# Side-chain substitutions in a minibinder against a STAS domain protein

The starting design was a 74-residue minibinder that laid two helices against its target, a STAS domain-containing protein from Streptomyces. All structures and binding effects described here were inferred by computation, not observed.

Target sequence: MGRGRGPADGAVRDARTCPEPLRPEASARGAGWGERGVEQVPEHETAAPVVRLGGGVVAVPLAGTLDGARGRAVADALPQAVVEQGARCAILDVTGVSSADPPAVRQLLRTVAAVRLTGTECVVCGIRPAVAQAVVRLGLDLGTVVTRTSLDDALAYALRRLSSGAGER

Starting binder: PLSEEDLEEFLMGVVPYLQIKIRQESPDEKKTEKKQARIEEIAKEAKEAYRNSGGNVDAFLAALRKGLRELRAQ

This is the structural model for those sequences.
């Protein structure tokens, strides 16, 4: 196997006990961005930002890897924000999720159910193959979960709930 | 029912939300600045559609969806 790379950067960094195989899957499947060896913190902060959209709507933008830490962060932050804001609708936006651990997806769906028990509508949007496969592997049924294909559709759903006056509390 | 003020509050949340999503998708600051400027234009277009339709929320949503789709396509 030819290794004719420049010798400048191949042998310097991973001498430690790094059992983590780098599998960012930049295998050019429609990406072609050319990752230029950017050295940065491997994980986002595990925060789950809950953004207020006005009108009693909150949203959580998730991106990258949905792992146990992110699932737990959402489980902690979203119900609290719903209560504190008096939210009538919450949007879980998973459009940016490219990798999802099945247990984290289960945690998200449990969080959806918990939010709905408080009388708050909860919409999931942007389900892509990574999340869809986790749902199938867990044998979960999304039939009781409100889903929309895109953020645009989720925003429309949320605003229509507010304008119709369906204030089922 | 929703008023124009309610829709403006909604947009005040949607714009920062889209900014977060754009940063999550690309670290390129030049592309981010262009898309952020277009988000502001999209918000103005959606408000204008609401007013031009005599206060129709569906017109607001249609304009917003159209702008977001165009932003995604470049």
């Amino acid at each position: 196997m030819g290794r004719g790379r420049g010798p400048a950067d191949g042998a310097v960094r991973d001498a430690r006990t790094c059992p983590e195989p780098l599998r960012p899957e930049a295998s050019a499947r429609g990406a072609g961005w050319g990752e230029r060896g950017v050295e940065q913190v491997p994980e986002h902060e595990t925060a789950a930002p809950v953004v207020r959209l006005g009108g009693g709507v909150v949203a959580v933008p998730l991106a990258g890897t949905l792992d146990g830490a992110r699932g737990r962060a959402v489980a902690d932050a979203l119900p609290q924000a719903v209560v504190e804001q008096g939210a009538r609708c919450a949007i879980l936006d998973v459009t940016g999720v490219s990798s999802a651990d099945p247990p984290a997806v289960r945690q998200l769906l449990r969080t959806v159910a918990a939010v709905r028990l408080t009388g708050t509508e909860c919409v999931v949007c942007g389900i892509r193959p990574a999340v869809a496969q986790a749902v199938v592997r867990l044998g979960l049924d999304l039939g009781t979960v409100v889903t929309r294909t895109s953020l645009d559709d989720a925003l429309a759903y949320a605003l229509r709930r507010l304008s119709s006056g369906a204030g089922e509390r | 029912p929703l008023s124009e003020e309610d829709l403006e509050e909604f947009l005040m949340g949607v714009v920062p939300y889209l900014q977060i999503k754009i940063r999550q998708e690309s670290p390129d600051e030049k592309k981010t600045e262009k898309k952020q400027a277009r988000i502001e234009e999209i918000a103005k277009e959606a408000k204008e559609a609401y007013r031009n339709s005599g206060g129709n929320v569906d017109a607001f949503l249609a304009a917003l969806r159209k702008g977001l789709r165009e932003l995604r396509a470049q």

On binder helix 1, F10 and V14 rested against target L53 and L155, while Y17 lay across the target's strands. Y17 hydrogen-bonded to target D93, with which binder K21 formed a salt bridge. On helix 3, F60 and L61 met target L159, flanked by salt bridges from binder D58, R65 and R72 to target R160, D153 and D152, respectively. Each mutant was built on, and compared with, the best design so far, called the current lead.

## 1. Mutant K21->W

Predicted binding after K21->W deteriorated. Tryptophan kept the lysine's contact with target L151 but could not form its salt bridge to D93, suggesting that positive charge mattered more here than bulk.

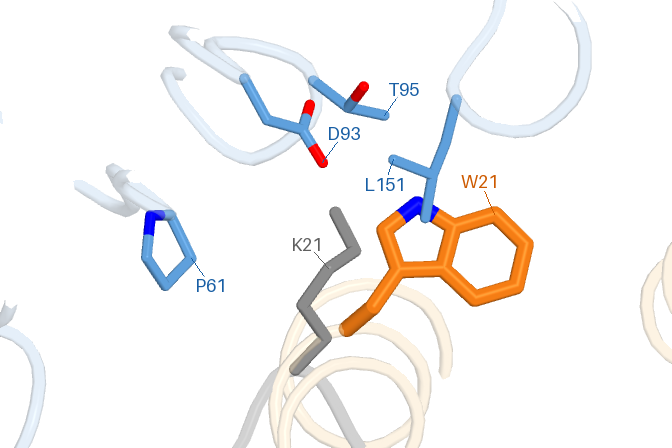
K21->W near target P61, D93, T95 and L151, with the old side chain gray, the new one orange and target residues blue. Here and below, any dashes link polar atoms that lie close in one sampled model; the text follows the consensus of the predictions, so the two can differ.

## 2. Mutant F10->L, Y17->L, L68->I

When F10->L, Y17->L and L68->I were introduced, the computed verdict was severe impairment. The binder could no longer be placed reliably. Losing two broadly packed rings and the hydrogen bond to target D93 was a plausible cause, though no substitution was isolated.

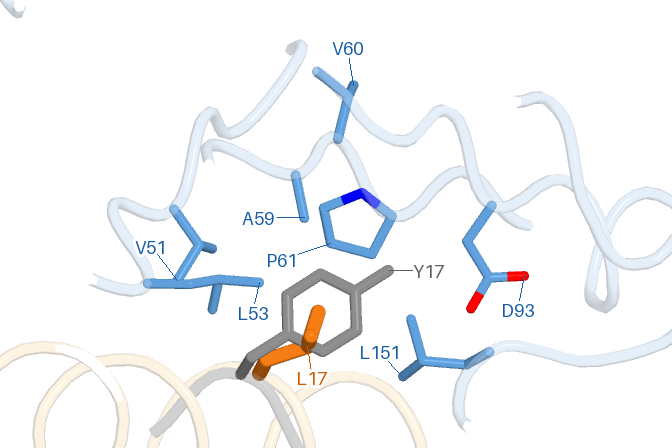
Y17->L among target V51, L53, A59, V60, P61, D93 and L151.

## 3. Mutant E9->Y, D58->A, L64->V

For the E9->Y, D58->A, L64->V mutant, binding was expected to weaken greatly. No dependable pose emerged. Alanine could not preserve the salt bridge to target R160, but the other substitutions may also have contributed, although binder E9 had only grazed the target and L64 had lacked a stable contact.

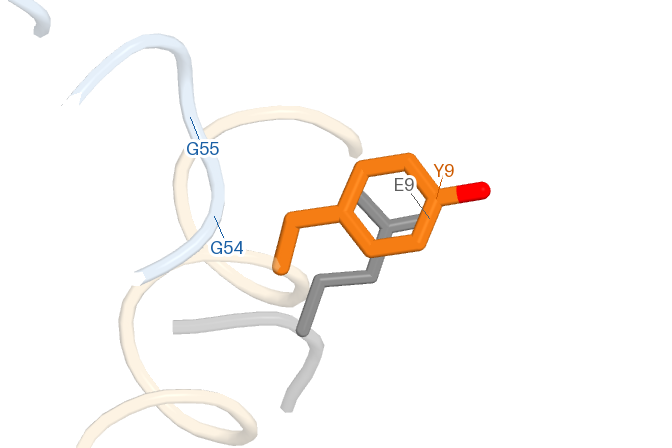
E9->Y beside target G54 and G55, with the mutant laid onto the earlier pose.

## 4. Mutant E9->M, D58->N, L68->V

Modelled binding after E9->M, D58->N and L68->V remained comparable, and the starting design stayed the current lead. Methionine brushed target L53 and G54 as glutamate had, and valine still met D152. Binder positions 58 and 72 lost their salt bridges, perhaps offset by new packing of binder I20 against target P61.

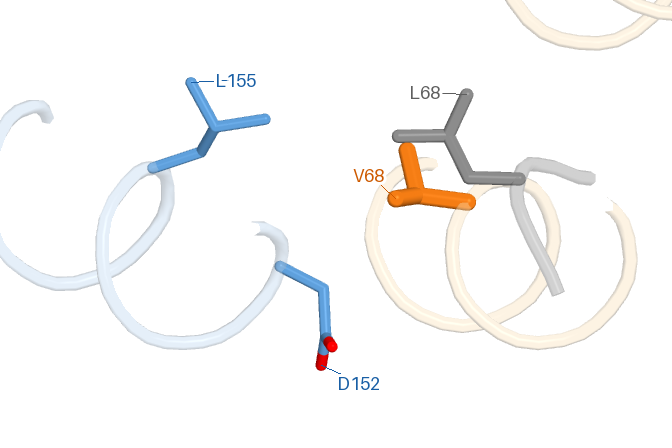
L68->V beside target D152 and L155.

## 5. Mutant L61->Y

With L61->Y, the predicted verdict was severe impairment. Leucine had nestled against A156, L159 and R160 on the target helix, whereas the mutant found no trustworthy placement. The larger ring was probably a poor fit there.

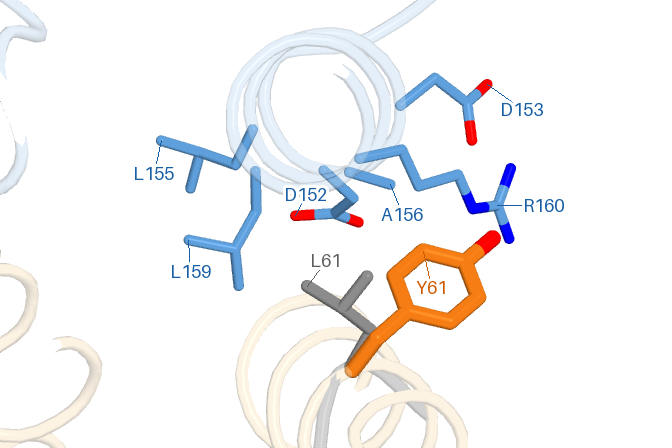
L61->Y near target A156, L159 and R160, with the mutant laid onto the earlier pose.

## 6. Mutant Q24->M

For the Q24->M mutant, predicted binding improved greatly, making it the current lead. Glutamine had touched target A63 and hydrogen-bonded to the backbone of P61. Methionine gave up that bond but lay against P49, P61, L62 and A63, and binder Y17 gained contact with target V60. This nonpolar patch apparently suited a flexible hydrophobic chain better than an amide, which is costly to remove from water.

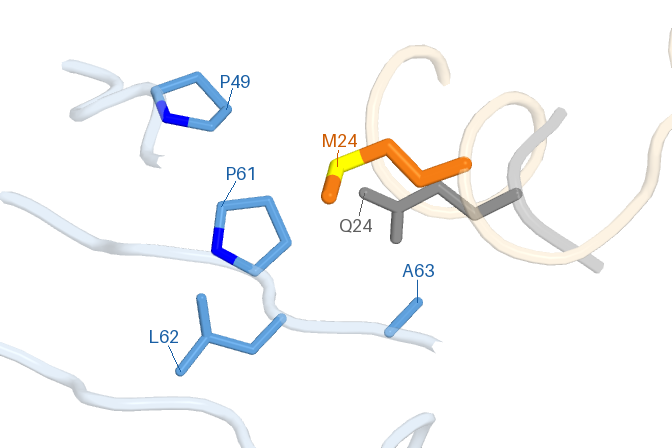
Q24->M against target P49, P61, L62 and A63.

## 7. Mutant L2->N, E25->G, R72->Y

Computed binding after L2->N, E25->G and R72->Y deteriorated sharply. Asparagine lost the leucine's packing against target L159, L162 and S163. Glycine gave up faint contacts with A63 and G96 and may have loosened binder helix 1. Position 72 had no lasting contact in either design, so the other two were likelier causes.

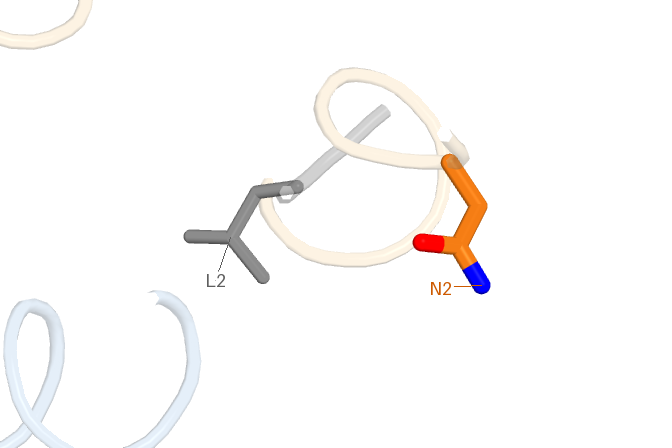
L2->N, with the old binder laid onto the new pose and no target residue close enough to draw.

## 8. Mutant E25->D, L64->I

When E25->D and L64->I were introduced, the prediction was a large impairment. Aspartate still skimmed target A63 and G96, and isoleucine lost a marginal contact with L155. Binder R65 lost a salt bridge to target D152, while binder E9 gained one to target R52. These modest shifts did not explain so large an effect.

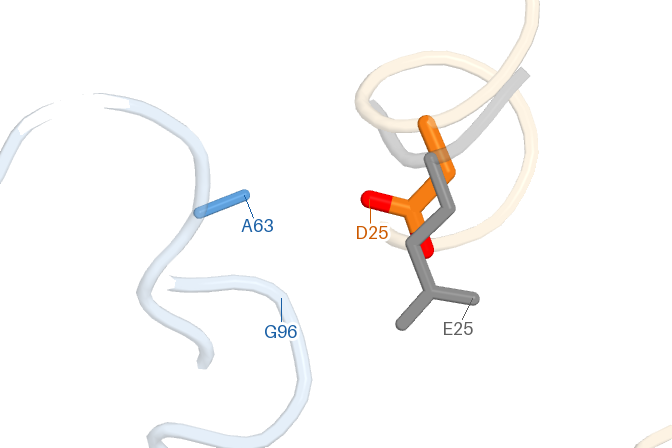
E25->D near target A63 and G96, with the old binder laid onto the new pose.

## 9. Mutant E25->M

For the E25->M mutant, binding was expected to weaken. Methionine settled against target G96, which glutamate had only grazed, but binder K21 lost its packing with target L151. The benefit of methionine at position 24 thus did not extend to its neighbor.

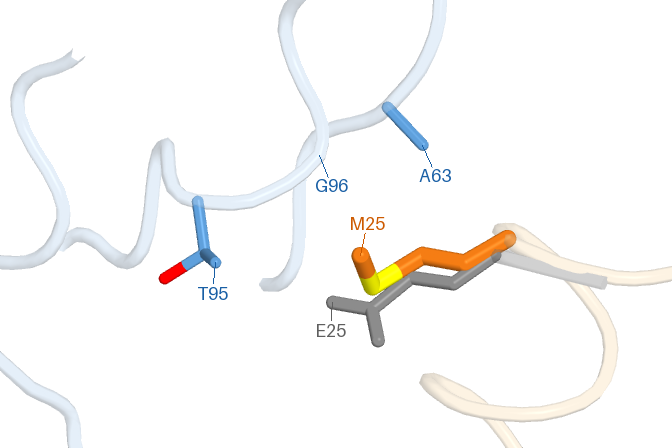
E25->M near target A63, T95 and G96, with the old binder laid onto the new pose.

## 10. Mutant L2->D, F10->M

Predicted binding after L2->D and F10->M fell steeply. Methionine retained the ring's partners, target L53, L155 and L159. Aspartate, however, lost all of the leucine's packing, and binder F60 parted from target L159. As in mutant 7, a polar residue at position 2 was suspect but was not tested alone.

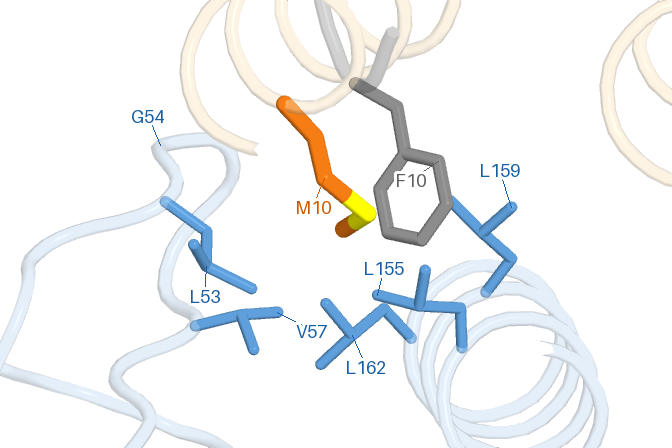
F10->M among target L53, V57, L155 and L159.

## 11. Mutant F10->W, R65->H, R72->T

With F10->W, R65->H and R72->T, the modelled verdict was impairment. Tryptophan reached further, adding target V57, A158 and L162, and position 72 remained disengaged. Histidine replaced salt bridges to target D152 and D153 with a hydrogen bond to D152. The lost charge pairing may have outweighed the extra packing.

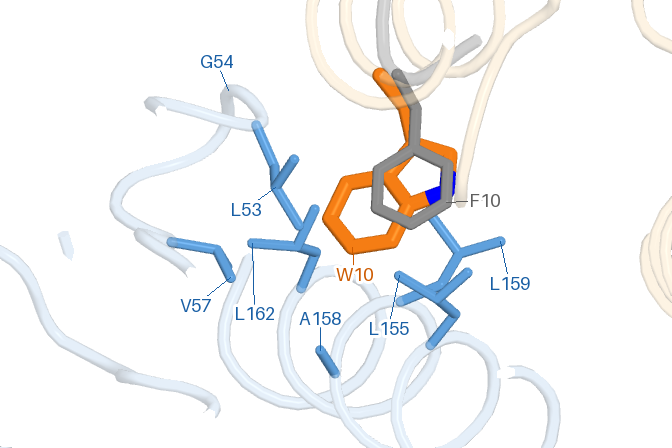
F10->W among target L53, V57, L155, A158, L159 and L162.

## 12. Mutant V14->I, K21->F, F60->S

For the V14->I, K21->F, F60->S mutant, computed binding worsened greatly. Isoleucine lost target L53, serine lost L159, and phenylalanine traded the D93 salt bridge and nearby packing for contact with T95. Any of these could have mattered, and the missing salt bridge echoed mutant 1.

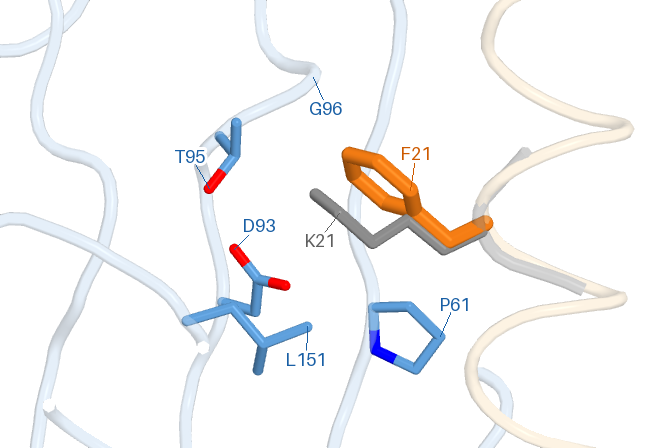
K21->F near target P61, D93, T95 and L151.

## 13. Mutant Q19->R, L61->I

Predicted binding after Q19->R and L61->I improved, and both joined M24 in the current lead. Isoleucine kept target A156 and L159 and regained the R160 contact seen in the starting design, although binder L2 and L7 left target L159. Position 19 made no stable contact before or after. A better fit at position 61 was plausible, but the two effects could not be separated.

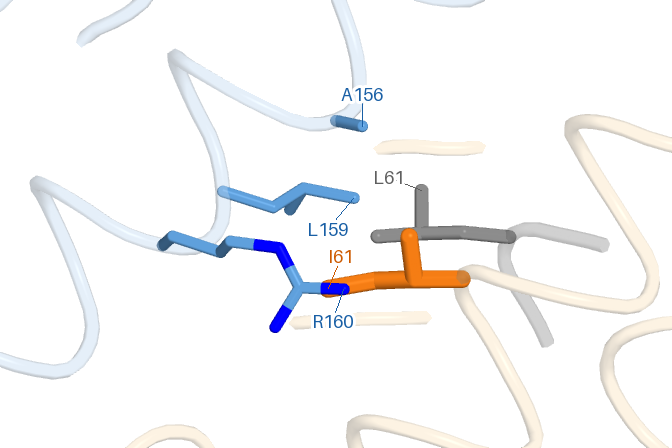
L61->I against target A156, L159 and R160.

## 14. Mutant D58->Q

When D58->Q was introduced, the computed verdict was severe impairment. The salt bridge to target R160 dwindled to a glancing contact, and binder Y17, E25 and R65 each lost some packing. Charge probably contributed, but asparagine had been tolerated in mutant 4, so side-chain length or the surrounding substitutions may also have mattered.

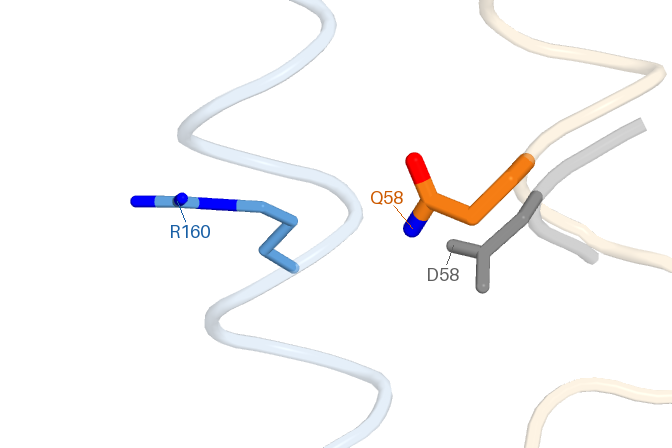
D58->Q beside target R160.

## 15. Mutant P1->S, S26->N, V57->L

For the P1->S, S26->N, V57->L mutant, binding was predicted to improve, and all three substitutions were kept. Binder positions 1 and 57 still brushed target S163, with leucine also just reaching L159, while position 26 had no persistent contact. These peripheral changes offered no clear explanation.

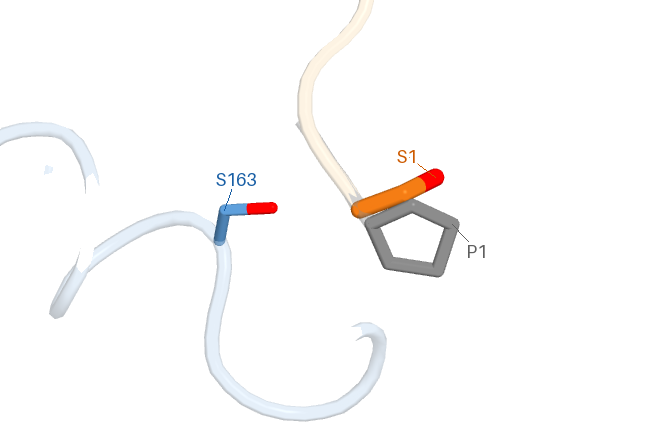
P1->S beside target S163.

## The resulting design and the target's preferences

Mutant 15 was the best design overall, with predicted binding far better than at the start. It carried P1->S, Q19->R, Q24->M, S26->N, V57->L and L61->I.

Final binder: SLSEEDLEEFLMGVVPYLRIKIRMENPDEKKTEKKQARIEEIAKEAKEAYRNSGGNLDAFIAALRKGLRELRAQ

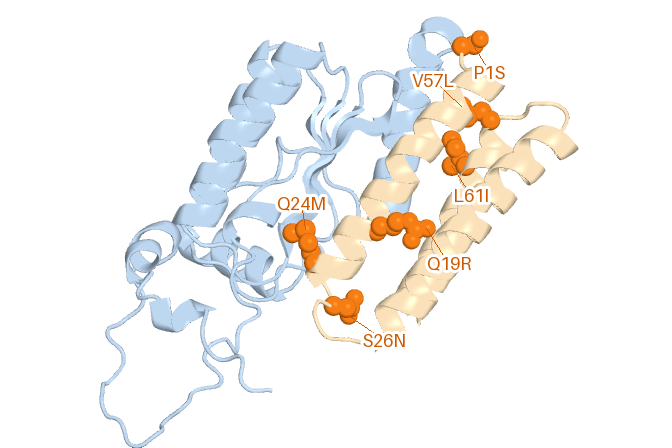
The final complex, with the target pale blue, the binder pale orange and side chains that differ from the start as orange spheres.

The predictions favored a hydrophobic interface edged with complementary charges. Binder F10, V14 and F60 covered target leucines, L2 met the target helix around L162, and Y17 spanned the strands while hydrogen-bonding to target D93. The clearest gain came from methionine at position 24, against target P61, L62 and A63. Position 61 suited leucine or isoleucine. Around this core, the favored designs paired binder K21 with target D93, binder D58 with target R160, and binder R65 with target D152 and D153, joined in the final model by binder R69 and R72.

Single substitutions argued against tryptophan at 21, methionine at 25, glutamine at 58 and tyrosine at 61. Less certainly, because they came in combinations, the predictions also disfavored polar residues at 2, loss of the rings at 10, 17 and 60, beta-branched residues at 64 and removal of the charge at 65.